# A helical minibinder on the sheet of an NTF2 family protein

The binder covered a stretch of β-sheet on a nuclear transport factor 2 (NTF2) family protein from Sphingomonadaceae. This surface mixed aromatic and aliphatic side chains with polar and charged ones, and was bordered by loops. The binder, a 75-residue minibinder, reached it mainly through its second helix.

Target sequence: MKSPHQHNAVNSDLNARHFNGPIEDRLAIRELLDSYSDAVIRRDQMLWSSCWAMNASWHLGSQIIEGRDAIISHWIDMKTNGRGFKGSYTRAFLNFPGAVNIDGDKGQGWSYTNELLVDDENMTYHLYGMYSDLYVRENGQWVFEERVFAKLHIDHPY

Starting binder: MKKYSEEEREELLEELVEAEDRFLKAQSEATEAFENGWDNIGDPEPFKKFRKALKKYSKAQDEFEEALPKYKRSQ

Backbone model:
Amino acid sequence: MKSPHQHNAVNSDLNARHFNGPIEDRLAIRELLDSYSDAVIRRDQMLWSSCWAMNASWHLGSQIIEGRDAIISHWIDMKTNGRGFKGSYTRAFLNFPGAVNIDGDKGQGWSYTNELLVDDENMTYHLYGMYSDLYVRENGQWVFEERVFAKLHIDHPY
Amino acid sequence: MKKYSEEEREELLEELVEAEDRFLKAQSEATEAFENGWDNIGDPEPFKKFRKALKKYSKAQDEFEEALPKYKRSQ
């Protein structure tokens, strides 16, 4: 019945990766993360808006922003409000998944961010963060139902 | 010029200490939730636990980051 080779150990190693679900859905979620990042870099409001479910929530520390329209409005205002560092803007934004778990039309996971910020004195900062995400298939498209951001590290110029 | 009373400085310090305590506790809980419970990759419960802990962590982090410079300005 069992192979004399470590059959169970090989299967356990393959199952250790935190990506579970149909490949097409996992690819679509990867493309969602990539599209979000591209929209941030190019400041593409339509593309960025398309990443969110209609009733999505965006959790930014103590702020909770409910609904796609409010999320977009907040995103547009962030540059002028200097969240984190006054006057800073995002020059580069990378977001890659660490885990994706899909069950039917719902999904969840986490992802890491690496941002290059530039302030109004032209100083640069690296912000490392992560998202815990809920995904939903809405009208045939995978979108964010919820994003919870957390800062892991930000460089401080002295 | 801008002078704070002893009472004002003590109140700001108390707020800072409390915010720091909440942040460190939330950090520990989020770390534990992130490092544990991944024995079953298909199980949604570890993701839910981590997401809840991360919300608390991020909120407490903001509160601490607000309290620290307020206290420092009172020095």

All structures and binding changes here were computed, and none was measured at the bench. Each mutant was made from the running best, initially the starting binder, and compared with it. Mutations always refer to the binder.

## F34K, F47L and K48R

From what the model says, this mutant likely diminished binding. Binder F34 had rested against target W110, Y112 and M130, whereas the lysine only hydrogen-bonded to Y112. F47 had spanned target A99, N101, Q108, G109 and W110, but leucine reached just Q108 and W110. Position 48 grazed Q108 either way. The lost aromatic coverage was a plausible cause.

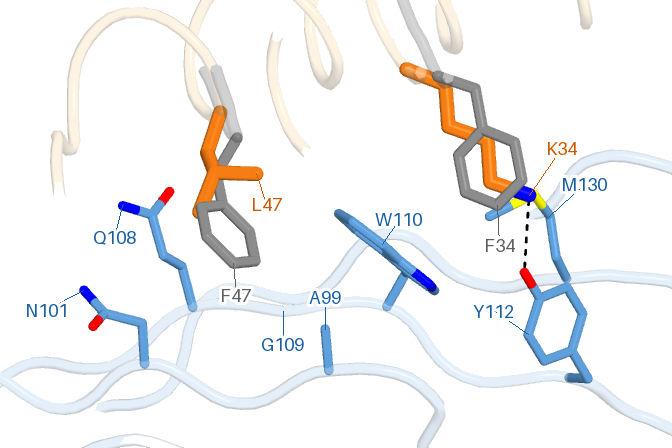
F47L and F34K near target Q108, W110, Y112 and M130, with old side chains gray, new ones orange and target residues blue. Each close-up shows one of several predicted models, with close polar atoms joined by dashes; the text goes by what most predictions agree on, which may be fewer bonds.

## F47M, K55E and E65I

I'd call this mutant a heavy loser for predicted binding. The model could not place it reliably, leaving only the old contacts to reason from. Besides the F47 ring, it gave up salt bridges from binder K55 to target E146 and from binder E65 to target K151. A glutamate facing E146 could also have been repelled.

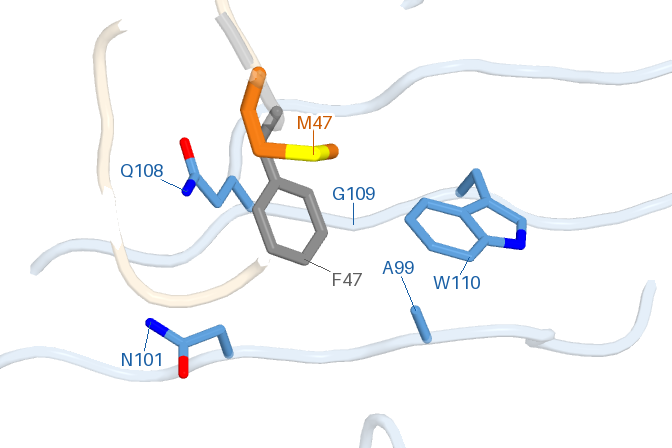
F47M with target A99, N101, Q108, G109 and W110.

## F47W, F50V and L54Y

This mutant's predicted affinity sank far below the running best, with no dependable pose. Binder F50 and L54 had shared target M130, and L54 also met S132, V148 and A150. Enlarging the side chains at 47 and 54 while shrinking the one between may have spoiled the fit to the sheet.

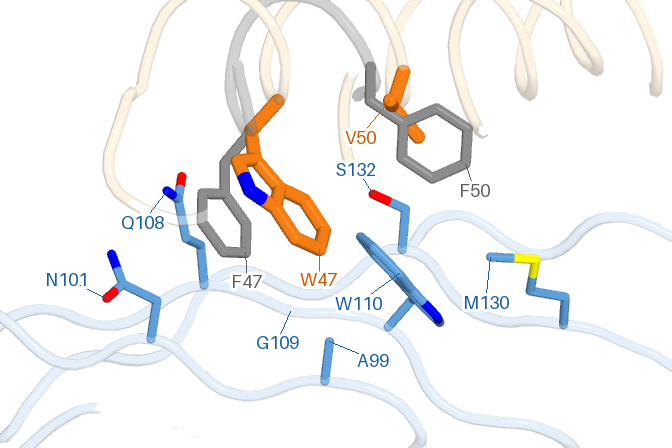
F47W and F50V with target W110, M130 and S132.

## F50I, R51M and L54F

Predicted affinity here was severely compromised, and the docking was uncertain. Binder R51 had lain across target S132 and L134 while pairing with E146, a pairing methionine cannot make. Both binder neighbors of target M130 changed shape too, so the loss could not be assigned to any single mutation.

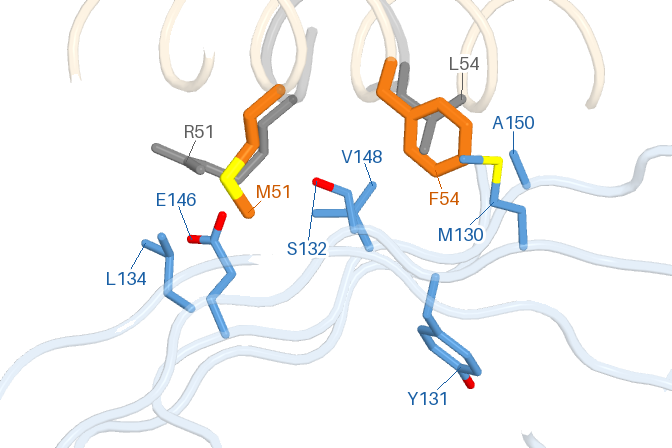
R51M and L54F with target M130, S132, L134, E146 and V148.

## F34R, P44T and F47R

In terms of predicted binding, this was neither a gain nor a loss, but the binder sat differently. Its R47 left the old phenylalanine site to hydrogen-bond with target S132, touch L134 and pair with E146. R34 kept only target W110, and T44 made no lasting contact. New polar contacts perhaps offset the lost rings in this other pose. The mutant was not kept.

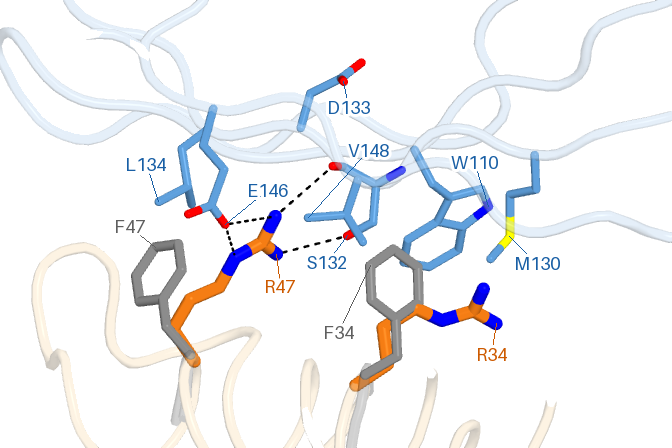
F47R and F34R with target W110, S132, L134 and E146, the old binder laid onto the new pose.

## F47I, F50E and L54N

These mutations were expected to weaken binding greatly, and no convincing complex emerged. Binder positions 50 and 54 had offered nonpolar surfaces to target M130 and V148. Burying glutamate and asparagine there would probably cost hydration with little in return, on top of losing the ring at 47.

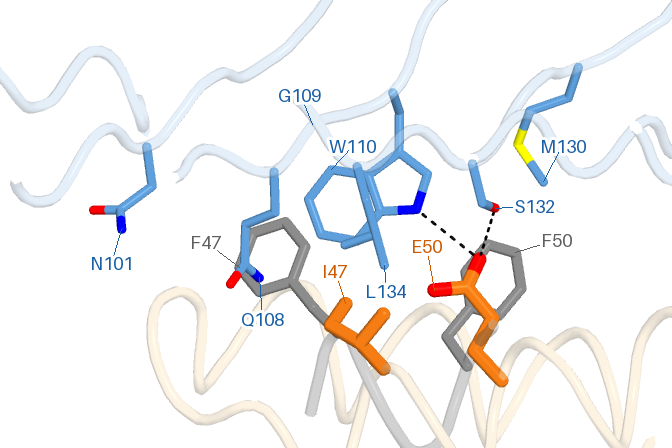
F47I and F50E with target Q108, W110, M130 and S132.

## F47G, R51I and Q61E

According to the model, this mutant likely diminished binding sharply, and its placement was unreliable. Glycine removed the side chain against target W110 and tends to destabilize helices, while isoleucine could not pair with target E146. Binder Q61 had hydrogen-bonded to the target's K151 backbone, and glutamate lacks its amide donor.

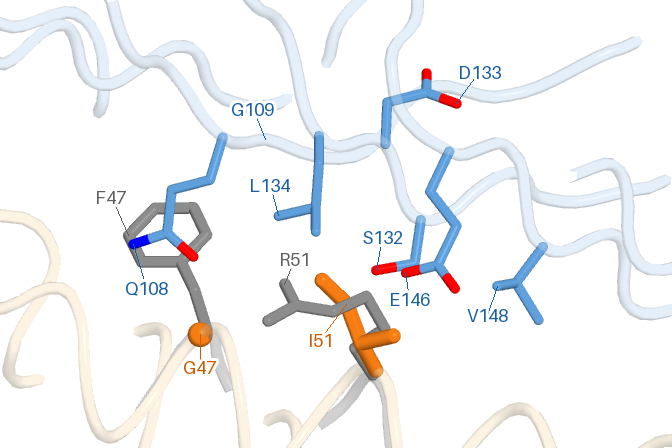
R51I and F47G with target Q108, G109, L134 and E146.

## R51K, K56R and S58G

I'd count this mutant a clear loser, with far weaker predicted binding and no settled pose. Charge was preserved, but lysine is shorter than arginine and lacks its flat guanidinium group. Binder S58 had hydrogen-bonded to the backbone of target G61 and F149, which a glycine has no hydroxyl to do. K56 had made no regular contact.

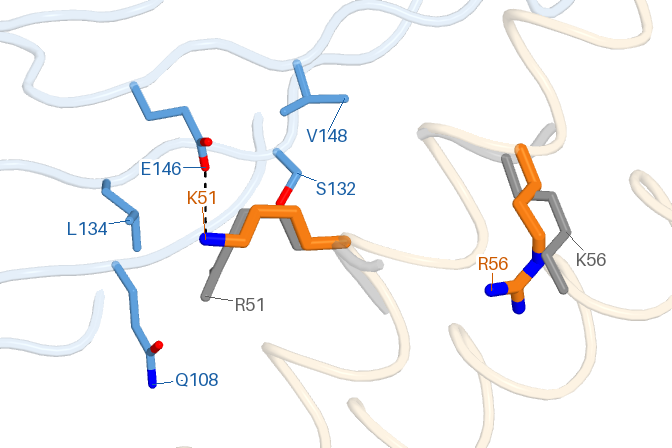
R51K and K56R with target S132, L134, E146 and V148.

## G37A, L68Y and K72H

This mutant's predicted affinity rose above the running best. None of the three original residues had held a contact. Now binder A37 touched target W110 and Y68 lay against target Y158, while H72 stayed clear.

Elsewhere, binder F64 also reached Y158, I41 met W110 and D62 paired with K151. Binder F47, L54 and K59 lost target A99, M130 and S62, respectively. Added nonpolar contact at both ends of the interface probably outweighed those losses. All three mutations were carried forward.

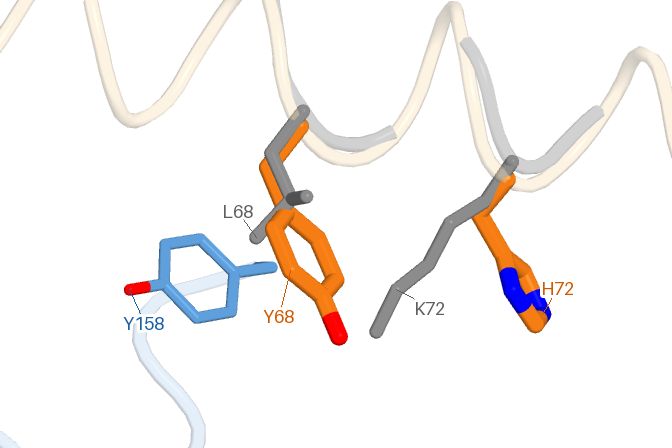
L68Y and K72H with target Y158.

## F47L, F50W and F64L

Computed affinity fell into the badly compromised class, without a trustworthy pose. Binder F50 had by now fitted among target W110, M130 and S132, where tryptophan may have been too bulky. The leucines also removed the rings facing target W110 and Y158.

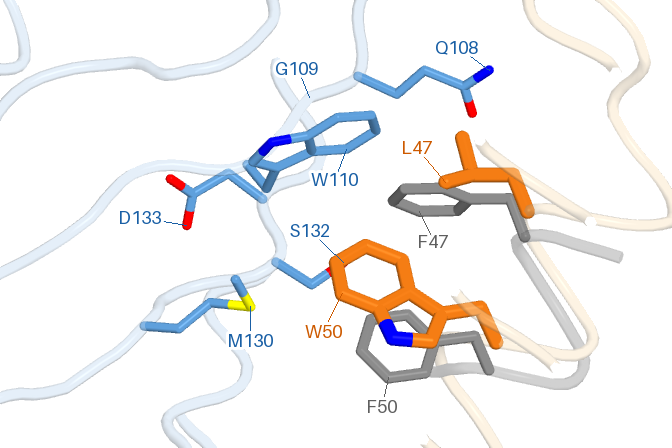
F47L and F50W with target Q108, W110, M130 and S132.

## W38E, I41F and L54F

For predicted binding, this was an improvement over the running best. In the binder's loop, I41 had touched target H18 and W110, and phenylalanine added N20, A99 and N101. Binder F54 kept the leucine's partners, S132, V148 and A150, and added M130 and Y131. E38 retained target H18 but gave up W110.

Among smaller shifts, binder D62 traded its salt bridge to target K151 for another hydrogen bond to S62. The new rings seemed to cover the target more fully, though neither was tested alone. L54F had also appeared in an earlier, much poorer mutant, which pointed to its companions there, F50I and R51M. All three new mutations were carried forward.

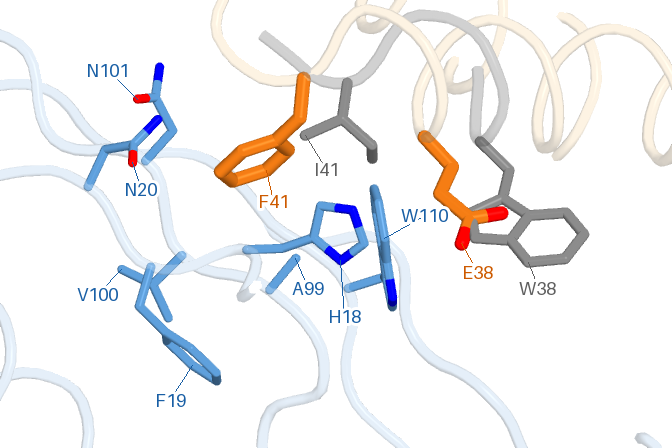
I41F and W38E with target H18, N20, A99, N101 and W110.

## R51K, F54M and P69R

This set was expected to weaken binding. Binder K51 still paired with target E146 but no longer reached L134, and M54 lost target A150. R69 only brushed target P157, and binder S58 dropped its hydrogen bond to the G61 backbone. Keeping the charge at 51 was apparently not enough in this combination.

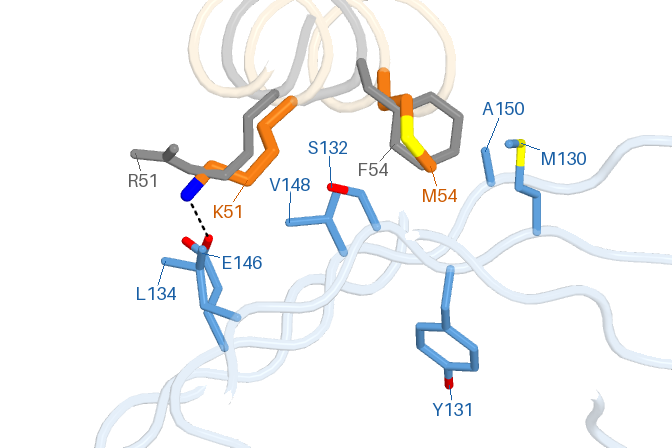
F54M and R51K with target M130, L134, E146 and A150.

## F50M, R51Y and E65R

The model suggested that this mutant likely lost much of its binding, and it found no reliable placement. Tyrosine could not replace the salt bridge to target E146, and arginine at 65 put a positive charge opposite target K151. The binder's F50 ring, beside target S132, went as well.

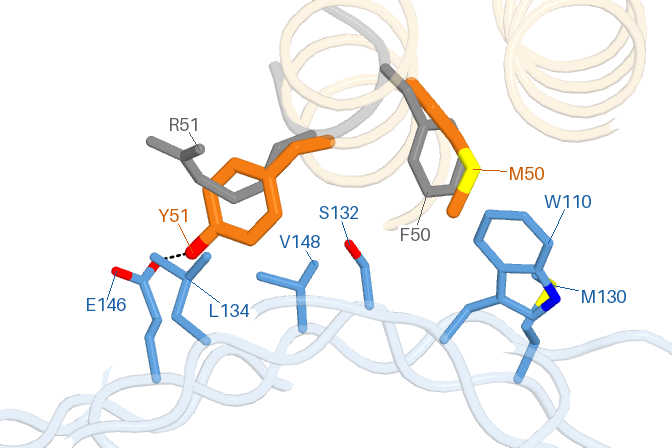
R51Y and F50M with target M130, S132, L134 and E146.

## P44D, F54M and K59I

I'd call this mutant neutral for predicted binding. Binder M54 lost target Y131 and A150, I59 settled against target S62, and position 44 still only skimmed Q108. Binder D62 regained K151, and P69 reached Y158. Methionine at 54 was thus tolerable here, hinting that R51K or P69R had contributed to the earlier decline. The running best stood.

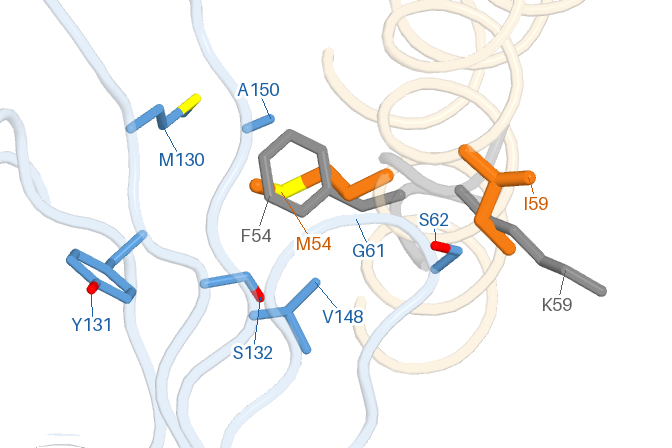
F54M and K59I with target S62, M130, V148 and A150.

## P44D, R51K and Y57L

This mutant's affinity probably sank below the running best in the prediction. Binder K51 touched target L134 but lost the salt bridge to E146. Y57 had leaned on target A150, which leucine hardly reached. Since P44D had just been tolerated, the other two were the likelier causes.

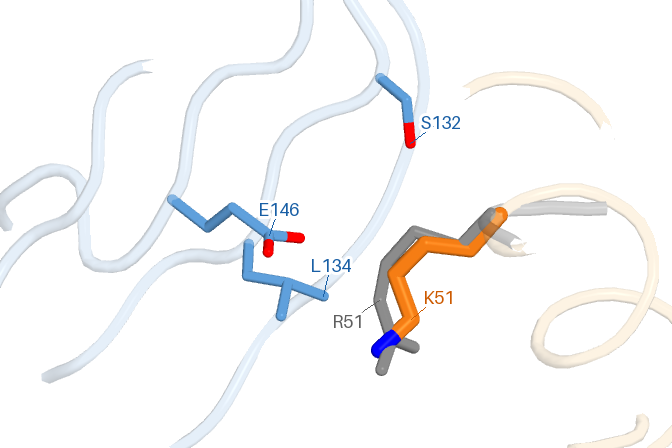
R51K with target S132, L134 and E146.

## F41N, F47D and R51F

Predicted affinity was deeply compromised, and the binder's position was undetermined. Small polar residues replaced both rings that had flanked target W110 from binder positions 41 and 47. Phenylalanine at 51 also removed a charged partner of target E146.

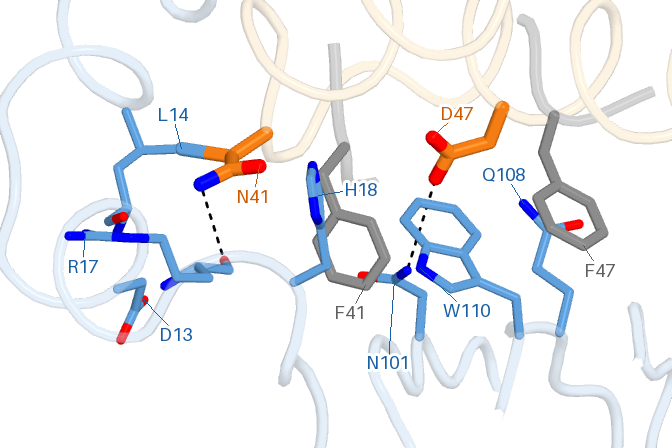
F41N and F47D with target H18, N101, Q108 and W110.

## E38R, E63G and F64H

In modelled binding, this was neither a step forward nor a step back. Binder R38 added a backbone hydrogen bond to target H18 and a contact with W110. H64 hydrogen-bonded to target Y158 where phenylalanine had rested against it, and G63 lost a marginal contact with S62. The new contacts did not explain the flat result, and the mutant was not kept.

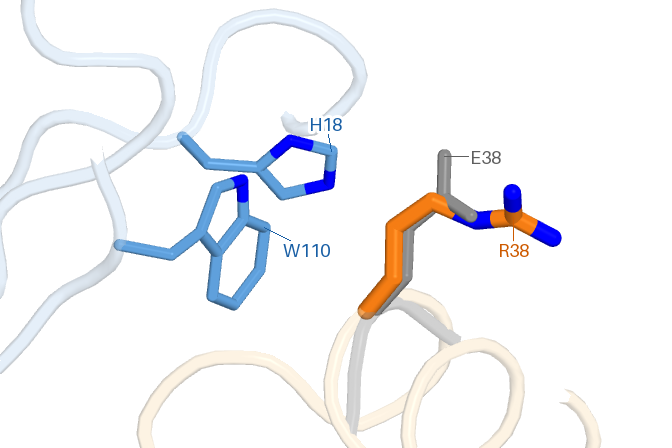
E38R with target H18 and W110.

## D39E, K55R and S58G

These mutations were expected to leave binding as it was. Binder R55 preserved the lysine's contacts with target H59, V148 and E146, and position 39 stayed off the target. G58 lost the hydrogen bonds to target G61 and F149, while binder E38 gained one to H18. The serine was therefore dispensable here, casting more suspicion on R51K in their earlier pairing. Nothing was carried forward.

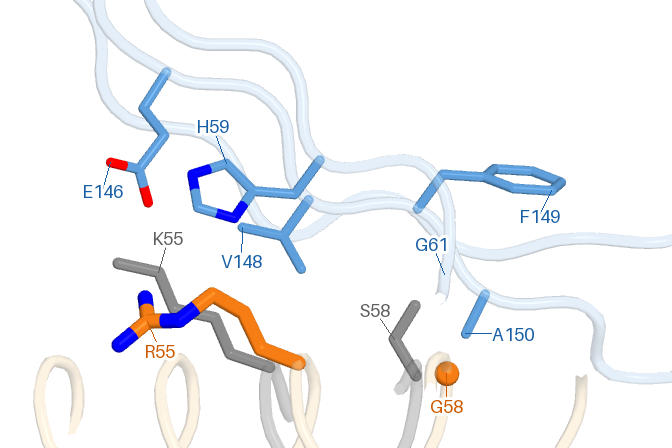
K55R and S58G with target H59, G61, E146, V148 and F149.

## F41I, S58Y and E65W

From the model's verdict, this mutant likely diminished binding drastically, with no credible pose. Isoleucine at 41 had served in earlier designs, so the other mutations were more suspect. Tyrosine probably crowded the target backbone at G61 and F149, and tryptophan could not form the salt bridge to target K151.

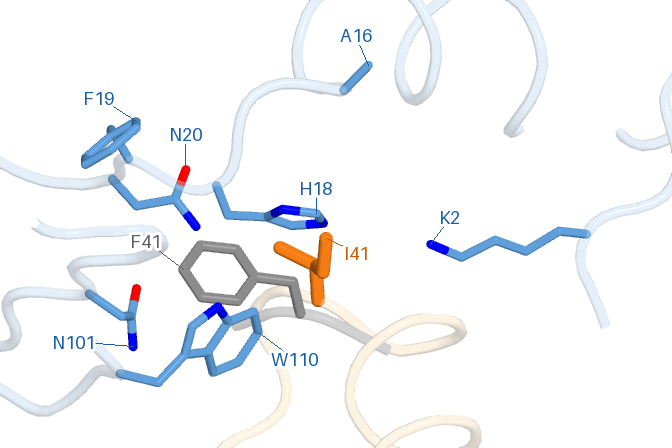
F41I with target H18, N20, N101 and W110, the mutant laid onto the earlier design's pose.

## The overall best design

The best design carried G37A, W38E, I41F, L54F, L68Y and K72H. It was predicted to bind better than the start, through a confidently modelled interface.

Final binder: MKKYSEEEREELLEELVEAEDRFLKAQSEATEAFENAEDNFGDPEPFKKFRKAFKKYSKAQDEFEEAYPKYHRSQ

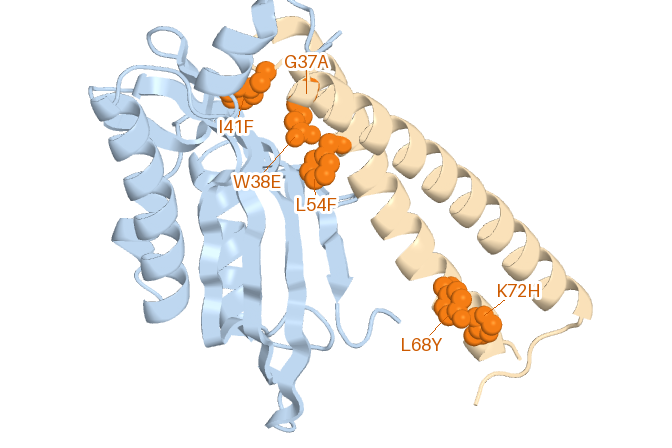
The whole final complex, with the target pale blue, the binder pale orange and side chains that differ from the start as orange spheres.

## What this target wants from a binder

The predictions favored broad nonpolar coverage of the sheet, although mutations came in threes and individual roles remained inferences. Binder F34, F41 and F47 surrounded target W110, with F50 beside S132. Position 54 suited phenylalanine, or methionine, over target M130 and V148. Y57 covered target A150, and rings at 64 and 68 extended the interface to target Y158.

They also favored complementary charges: arginine at 51 and lysine or arginine at 55 facing target E146, and glutamate at 65 facing target K151. Binder Q61 and D62 supplied hydrogen bonds to the target backbone. Position 58 suited a small residue, while 38 accepted either charge.

The changes to avoid were replacing F50, R51 or E65, since every mutant that did so had weaker predicted binding. Replacing F47 held level only in a different pose. Small polar residues at 41 or 54, an acid at 55 and bulk at 58 appeared only in mutants predicted to bind far worse.